The target is a DUF488 domain-containing protein from Bacillota.

Target sequence: MSELLCKRIYEPKAENDGFRILADRLWPRGIRKENAGIDLWAKEIAPSPELRKWFGHDPERFQEFRARYLKELSGNQQAQTLSAMVNEKLQTSNVTLLYAAKDTAMNNAAVLKEWLESGYGKERQGQTARI

Starting binder: QNYYYFTEEELMRRLYKALEIGHLDDATYEDLAEFFLDKGYTQEEISSMSDAEMIDLYLRYIRR

Predicted structure:
Amino acid sequence: MSELLCKRIYEPKAENDGFRILADRLWPRGIRKENAGIDLWAKEIAPSPELRKWFGHDPERFQEFRARYLKELSGNQQAQTLSAMVNEKLQTSNVTLLYAAKDTAMNNAAVLKEWLESGYGKERQGQTARI
Amino acid sequence: QNYYYFTEEELMRRLYKALEIGHLDDATYEDLAEFFLDKGYTQEEISSMSDAEMIDLYLRYIRR
């Protein structure tokens, strides 16, 4: 059964990762592009630089960061496009969201995963939503 | 457009801490990385710098 996963980009690439998406705006430290094994760099759906800077990886700010990033995703056309592609890929493989942050729980990839998973039902019912 | 408004005093305090610890934390690295992107550096150039190189380069910009 296919799964949507989160993984630090610094952990070894595994076959079970499936389709590998970098969810950060910034390219990861010390990783050459030819060695990264990344299938898609989705930098346009990463948190805005302003939101990232305000968050600063402060655990006390994570819940507000989450709420604001979920709003950014819901208003971002490229996030809708990513959601559709991820849902398609999940029919035949795992999809892994990659991130560089040290905190494995309180990071942007965890929020994106939440949005993609909640959007699965919404996207099927809300495909006619807004424009 | 050039919207990287942060107090130099705050960033300098974080950089002194990074030098003392020997490591840039994620937030400080990201603030420096965004500063260098605004200056025209590429993602590859930025990601290939050591922490010491990033700090040294920033200090050269503010100490003109």
């Amino acid at each position: 059964m296919s799964e949507l996963l989160c993984k630090r980009i610094y952990e070894p690439k595994a076959e079970n990762d499936g389709f590998r998406i970098l969810a950060d705006r910034l390219w990861p430290r010390g990783i050459r592009k030819e060695n990264a094994g990344i299938d898609l760099w989705a930098k346009e759906i990463a948190p805005s630089p302003e939101l990232r800077k305000w968050f600063g990886h402060d655990p006390e700010r994570f819940q507000e960061f989450r709420a604001r990033y979920l709003k950014e995703l819901s208003g971002n056309q490229q996030a809708q496009t990513l959601s559709a592609m991820v849902n398609e890929k999940l029919q035949t493989s795992n999809v892994t969201l990659l991130y560089a942050a040290k905190d494995t729980a309180m990071n942007n990839a965890a929020v994106l995963k939440e949005w993609l998973e909640s959007g699965y039902g919404k996207e099927r019912q809300g495909q006619t939503a807004r424009i | 457009q050039n919207y990287y408004y942060f107090t130099e005093e705050e960033l300098m305090r974080r950089l002194y801490k990074a030098l003392e610890i020997g490591h840039l934390d994620d937030a400080t690295y990201e603030d420096l990385a965004e500063f260098f992107l605004d200056k025209g550096y590429t993602q590859e150039e930025i990601s290939s710098m050591s922490d010491a190189e990033m700090i040294d380069l920033y200090l050269r910009y503010i100490r003109r």

All structures and outcomes here are computed, with effects derived by comparing predicted interfaces rather than by measurement.

Problem 1. In the binder's second helix, Asp26 forms a salt bridge with target Arg29 and contacts His57 and Lys102, Tyr29 rests against Arg29, and Glu34 pairs with Arg25. Is D26N+Y29Q+E34Q a predicted improvement or regression?

Solution. A large regression, with no reliable binding mode. Removing acids that face arginines may contribute, but the substitutions cannot be separated. The starting design remains the template, the best so far, on which each round builds.

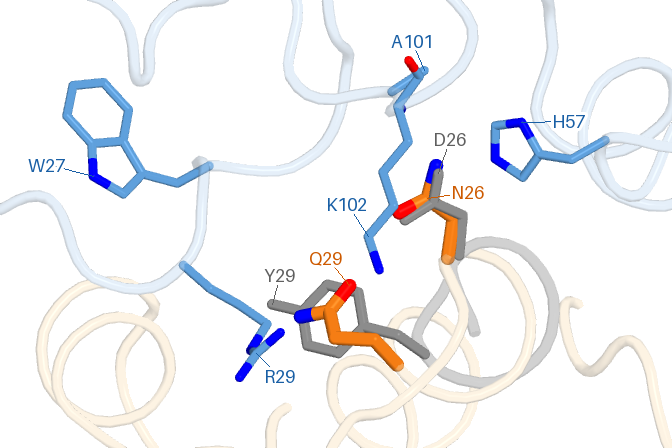
D26N and Y29Q near target Arg29, His57 and Lys102, with old side chains gray, new ones orange and target residues blue. In every panel, a dashed line is a polar contact in that particular model; the text counts only contacts that most of the models share.

Problem 2. Binder Tyr29 lies against target Arg29, and nearby Ala33 against target Leu26. Does predicted binding survive Y29F+A33I intact?

Solution. No, it weakens sharply. Phe29 still meets Arg29, but Ile33 only grazes Leu26, and the binder shifts, pulling its Asp26 from target His57 and Lys102. Isoleucine may be too bulky here, or the tyrosine hydroxyl may matter.

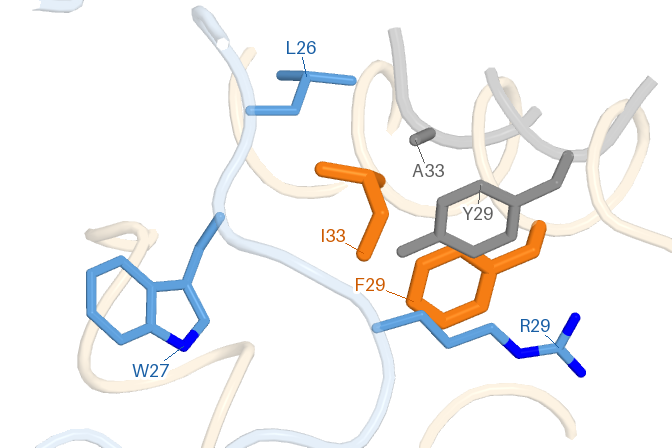
Y29F and A33I beside target Leu26, Trp27 and Arg29.

Problem 3. Binder Glu34 forms a salt bridge with target Arg25. After E34F, how well is the binder expected to bind?

Solution. Probably far less well, and the model cannot place it with confidence. In this template, a ring apparently cannot make up for the lost charge pair.

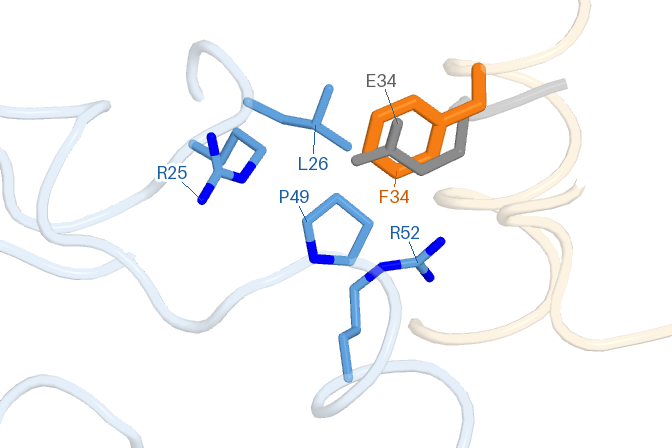
E34F among target Arg25, Leu26, Pro49 and Arg52.

Problem 4. Binder Tyr4, in a loop, brushes target Lys53. Gln43, in the third helix, hydrogen-bonds to the backbone of target Arg25 and Trp27 and lies against Trp27 and Trp41. Is Y4F+Q43A likely to harm predicted binding?

Solution. Yes, severely, leaving no dependable pose. Alanine cannot supply glutamine's side-chain hydrogen bonds, so Q43A is the likelier cause, though it is not tested alone.

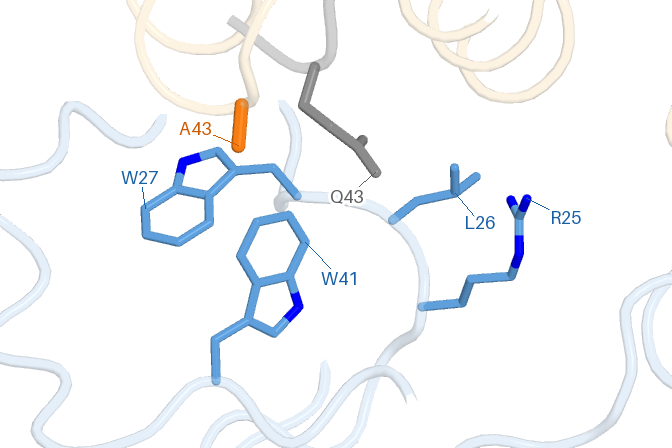
Q43A near target Arg25, Trp27 and Trp41.

Problem 5. Binder His23, in a loop, grazes target Arg29, while Glu34 pairs with Arg25. Is H23K+E34A a predicted improvement or regression over the template?

Solution. A large regression, without a convincing complex. Losing the acid at 34 again is one plausible cause, and a lysine near target Arg29 could add repulsion.

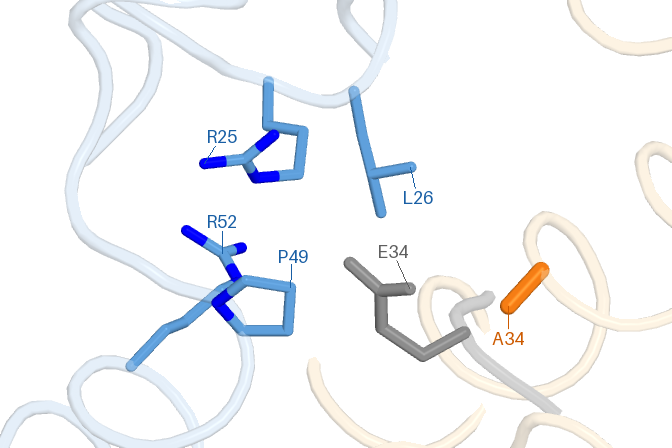
E34A facing target Arg25, Leu26, Pro49 and Arg52.

Problem 6. Ser47, in the binder's third helix, touches target Trp27 and shares a backbone hydrogen bond with Gly30. Does modelled binding survive S47F?

Solution. No, it weakens. Phe47 spreads across target Trp27, Gly30, Ile31 and Arg32, but the backbone bond goes. New salt bridges appear elsewhere, yet binder Asp26 and Ala27 lose target His57 and Gly56, respectively. The large ring probably nudges the binder out of register.

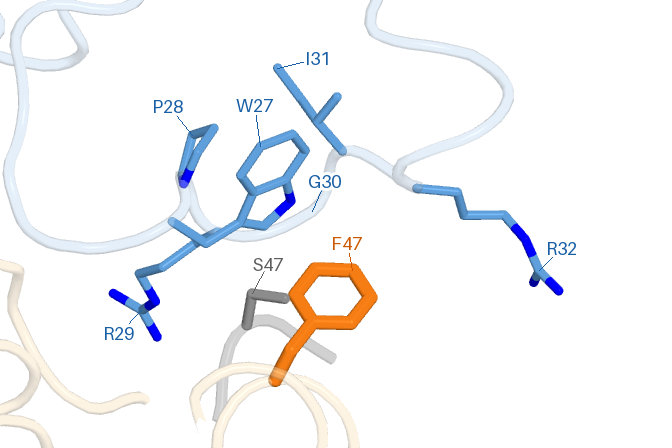
S47F along the target loop from Trp27 to Arg32.

Problem 7. Binder Asp26 contacts target Arg29, His57 and the Lys102 backbone, and Glu34 pairs with Arg25. After D26E+E34F, how well is the binder expected to bind?

Solution. Probably better, and this becomes the template. Both residues give up their salt bridges. Glu26 keeps the backbone bond and lies along target His57 and Lys102, while Phe34 settles against Arg25, Leu26, Pro49 and Arg52. The backbone of binder Met49 also bonds to target Arg29. Since E34F alone fared badly, the longer acid apparently lets the ring exploit this partly nonpolar patch.

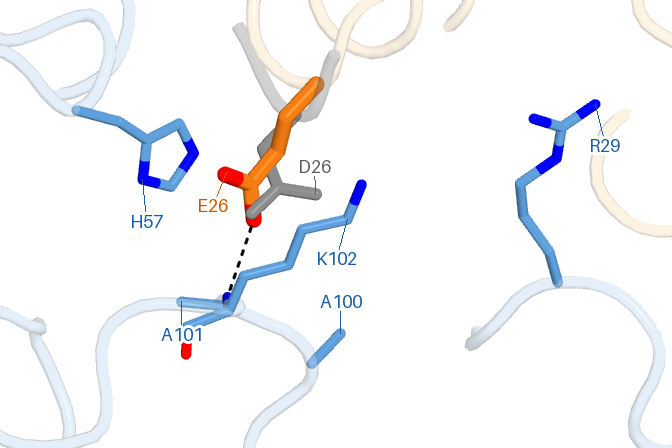
D26E near target Arg29, His57 and Lys102.

Problem 8. Binder Tyr3 touches target Glu50, Glu26 bonds to the Lys102 backbone, and Tyr29 leans on Arg29. Is Y3F+E26L+Y29L likely to harm predicted binding?

Solution. Yes, greatly. Phe3 has no lasting contact. The leucine at 26 touches target His57 and Ala101 without the hydrogen bond, and Leu29 still meets Arg29. Each substitution strips a polar group, which may suit this charged surface poorly.

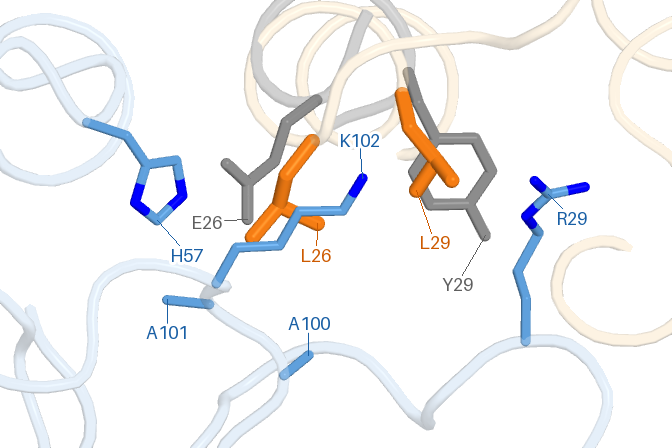
E26L and Y29L near target Arg29, His57 and Ala101.

Problem 9. Binder Tyr4 skims target Lys53, Asp31 in the second helix pairs with Arg52, and Ala52 in the fourth has no regular partner. Is Y4F+D31L+A52K a predicted improvement or regression?

Solution. An improvement, and all three enter the template. Leu31 rests on target Lys53, while Phe4 and Lys52 make no stable contact. Binder Phe34 also reaches Lys53, and Tyr3 reaches Trp54. Leucine may suit the lysine's hydrocarbon stem, but no substitution can take sole credit.

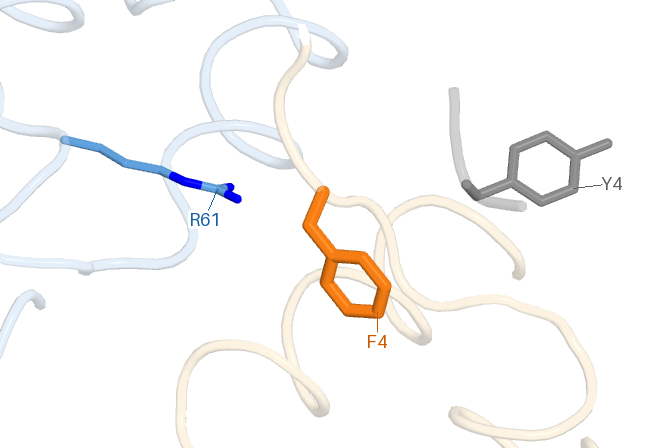
Y4F near target Arg61, with the old binder laid onto the new pose.

Problem 10. Binder Glu26 contacts target His57 and Lys102. Glu30, a helical turn away, forms a salt bridge with target Arg52, hydrogen-bonds to His57 and touches Leu26. Does predicted binding survive E26K+E30D?

Solution. No, it falls steeply, and no trustworthy pose emerges. Lysine brings positive charge near target Lys102, and aspartate may be too short to span Arg52 and His57.

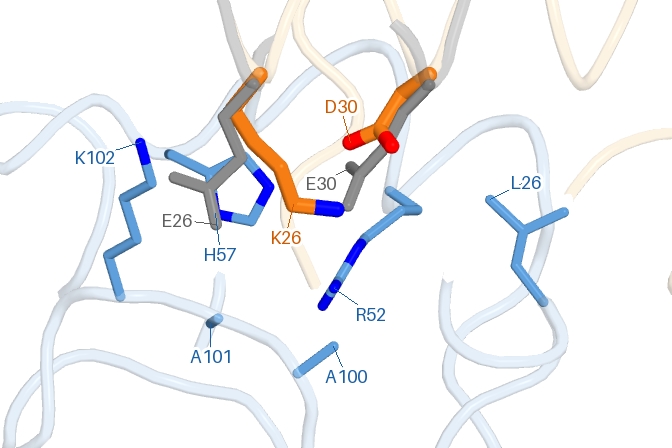
E30D and E26K near target Arg52, His57 and Lys102, with the variant laid onto the earlier design's pose.

Problem 11. Asp56, in the binder's fourth helix, has no consistent target contact. After D56N, how well is the binder expected to bind?

Solution. Probably about as well, so the template stays. Asn56 is equally uninvolved, which likely explains the tolerance, although binder Tyr3 leaves target Trp54.

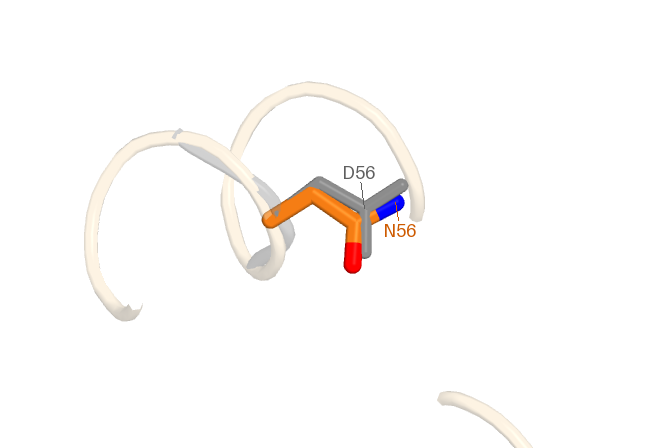
D56N, with no target residue close enough to draw.

Problem 12. Binder Phe34 lies against target Leu26, Pro49, Arg52 and Lys53, and Leu37 also covers Leu26. Is F34E+L37V likely to harm predicted binding?

Solution. Yes, badly. Glu34 regains the salt bridge with target Arg25 and touches Lys53, but Val37 only skims Arg25 and Leu26. The charge pair seemingly cannot repay the nonpolar packing lost around Leu26.

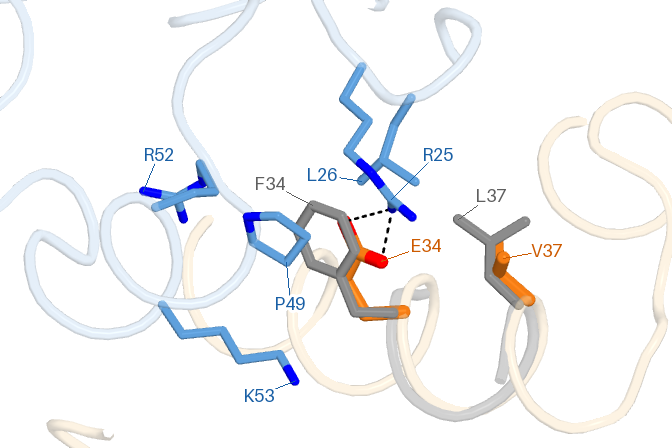
F34E and L37V near target Arg25, Leu26, Pro49, Arg52 and Lys53.

Problem 13. Binder Tyr29 rests on target Arg29, Glu30 links Arg52 and His57, and Glu44 in the third helix pairs with Lys33. Is Y29H+E30K+E44L a predicted improvement or regression?

Solution. A large regression, with no credible placement. Reversing the charge opposite target Arg52 is a natural suspect, though the other substitutions may contribute.

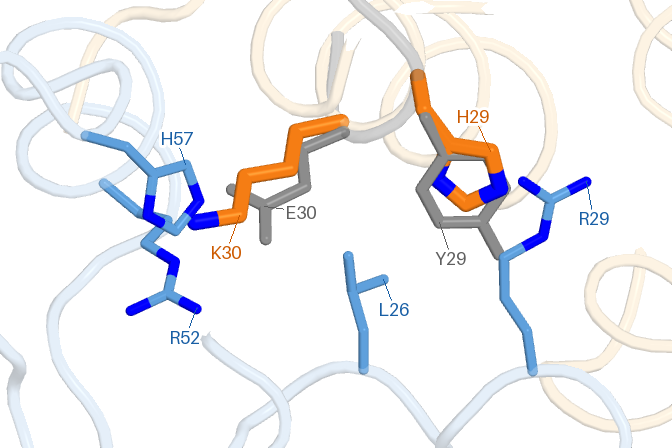
E30K and Y29H near target Arg29, Arg52 and His57, with the variant laid onto the earlier design's pose.

Problem 14. Binder Phe6, in the N-terminal loop, no longer has a regular target contact. Does predicted binding survive F6D intact?

Solution. Yes, and it improves, so Asp6 joins the template. It makes no lasting contact itself, but binder Tyr3 leaves target Trp54, hydrogen-bonds to Glu50 and Lys53, and lies against Lys53. The benefit is probably indirect, through a repositioned loop.

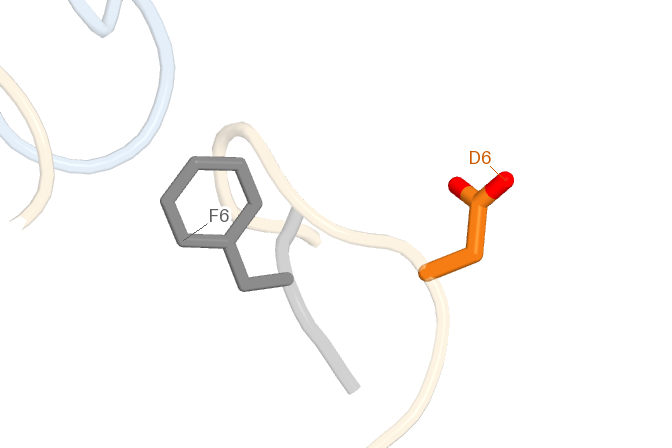
F6D, with the old binder laid onto the new pose and no target residue close enough to draw.

Problem 15. Binder Tyr29 lies against target Arg29. After Y29R, how well is the binder expected to bind?

Solution. Probably far less well, with no reliable pose. An aromatic ring can lie favorably against arginine, whereas a second arginine likely brings repulsion.

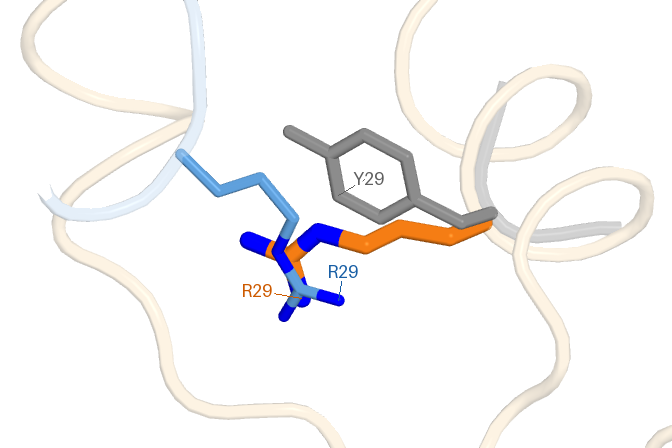
Y29R beside target Arg29, with the variant laid onto the earlier design's pose.

Problem 16. Binder Asn2 brushes target Trp54, Phe4 now touches Gly56 and shares a backbone bond with Lys53, and Glu30 engages Leu26, Arg52 and His57. Is N2E+F4Y+E30Q likely to harm predicted binding?

Solution. Yes, likely harmful. Glu2 and Tyr4 keep the old contacts, and Gln30 keeps everything except the salt bridge with target Arg52. Binder Tyr3 also loses its bonds to target Glu50 and Lys53. Either loss could explain the decline.

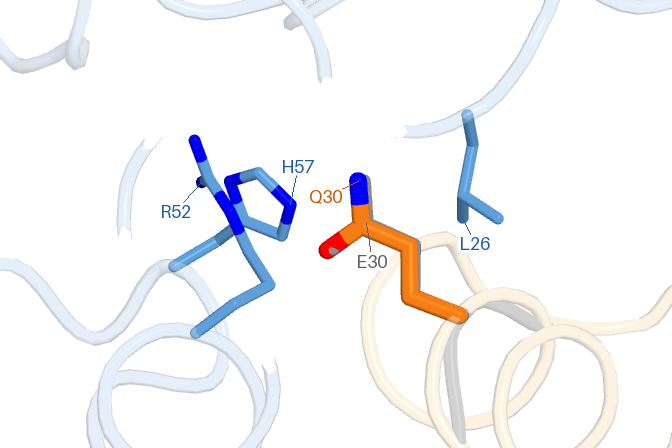
E30Q among target Leu26, Arg52 and His57.

Problem 17. Binder Glu26 holds target His57 and Lys102, Phe34 covers the patch around Leu26 and Pro49, and Ser50, in a loop, grazes Arg29. Is E26N+F34Y+S50R a predicted improvement or regression?

Solution. A regression. Tyr34 keeps the ring's partners and Arg50 stays marginal, but Asn26 hardly reaches target His57 and Lys102, losing the backbone bond. Binder Leu37 also leaves target Leu26. The shorter reach at binder position 26 may be partly responsible.

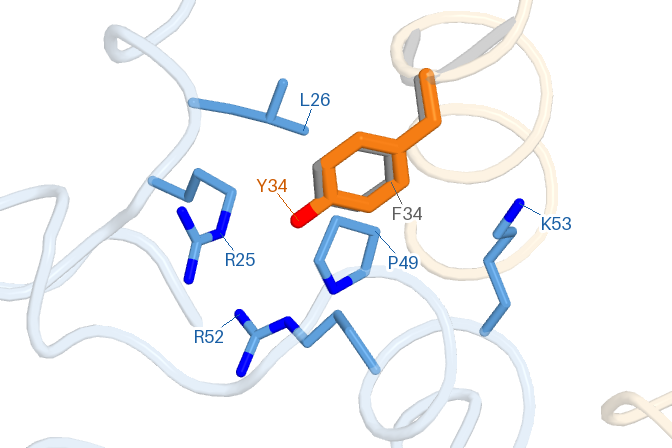
F34Y against target Arg25, Leu26, Pro49, Arg52 and Lys53.

Problem 18. Binder Ser47 touches target Trp27 and shares a backbone bond with Gly30. Does modelled binding survive S47T?

Solution. Yes, essentially intact, and the template keeps serine. Thr47 stays on Trp27 without the Gly30 bond. That bond thus seems dispensable, suggesting that bulk was phenylalanine's problem here.

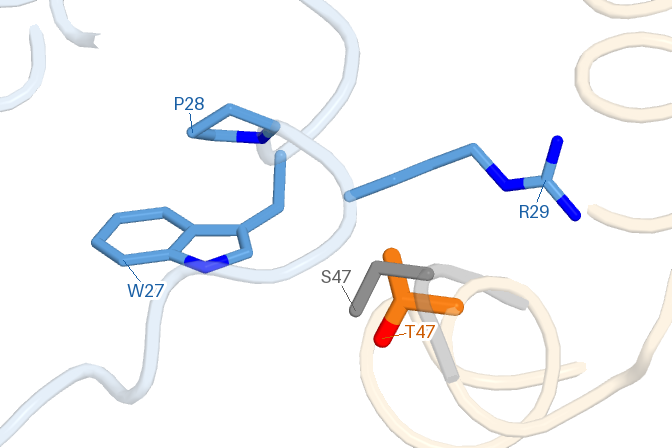
S47T beside target Trp27, Pro28 and Arg29.

Problem 19. Binder Tyr29 rests on target Arg29, and Leu31 on Lys53. After Y29E+L31H, how well is the binder expected to bind?

Solution. Probably far less well. Glu29 gains a salt bridge with target Arg29 and His31 still touches Lys53, but binder Tyr3 loses its bonds to Glu50 and Lys53. The new charge pair apparently cannot offset the lost ring or the disturbance around Lys53.

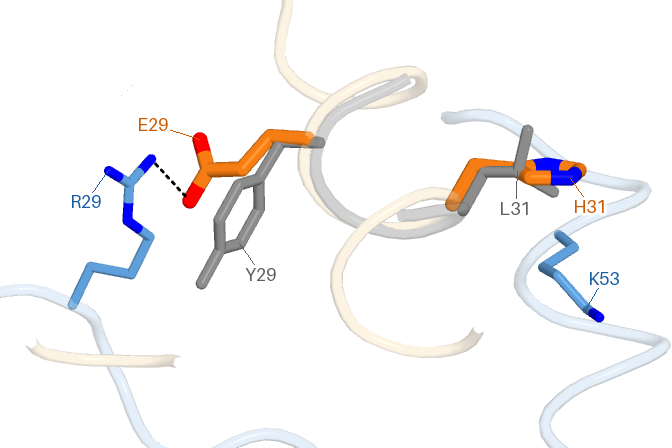
Y29E and L31H beside target Arg29 and Lys53.

The best design overall comes from round 14 and carries Y4F+F6D+D26E+D31L+E34F+A52K. It is predicted to bind far better than the starting binder, with a confidently modelled interface.

Final binder: QNYFYDTEEELMRRLYKALEIGHLDEATYELLAFFFLDKGYTQEEISSMSDKEMIDLYLRYIRR

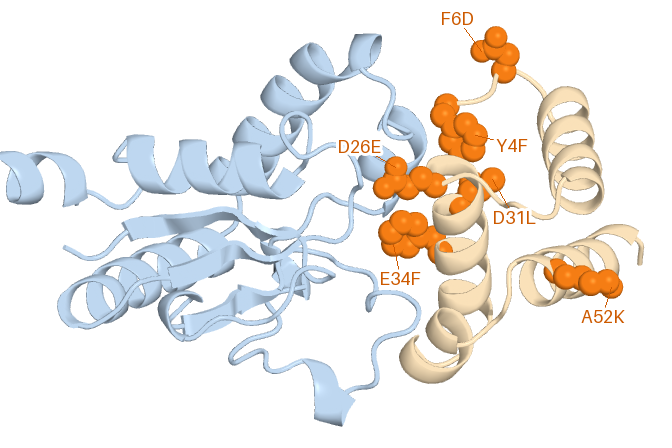
The whole final complex, with the target pale blue, the binder pale orange and side chains that differ from the start as orange spheres.

For this target, the predictions favor a second helix that combines long acids with nonpolar packing. Binder Glu26 reaches target His57 and the Lys102 backbone, and Glu30 links Arg52 and His57. Binder Phe34, favored in the company of Glu26, joins Ala33 and Leu37 over target Leu26. Binder Tyr29 lies on target Arg29, and Leu31 on Lys53.

On the flanks, the predictions favor keeping binder Gln43 bonded to the backbone of target Arg25 and Trp27, a small residue at 47 against Trp27, and Asp51 paired with Arg29, though Asp51 is never varied. Aspartate at binder position 6 seems to help Tyr3 bond to target Glu50 and Lys53.

They disfavor positive charge at binder positions 26, 29 and 30, bulk at 47, and replacing Tyr29, although much of that evidence comes from combined substitutions. An added salt bridge is no guarantee of better predicted binding when it costs packing on this surface.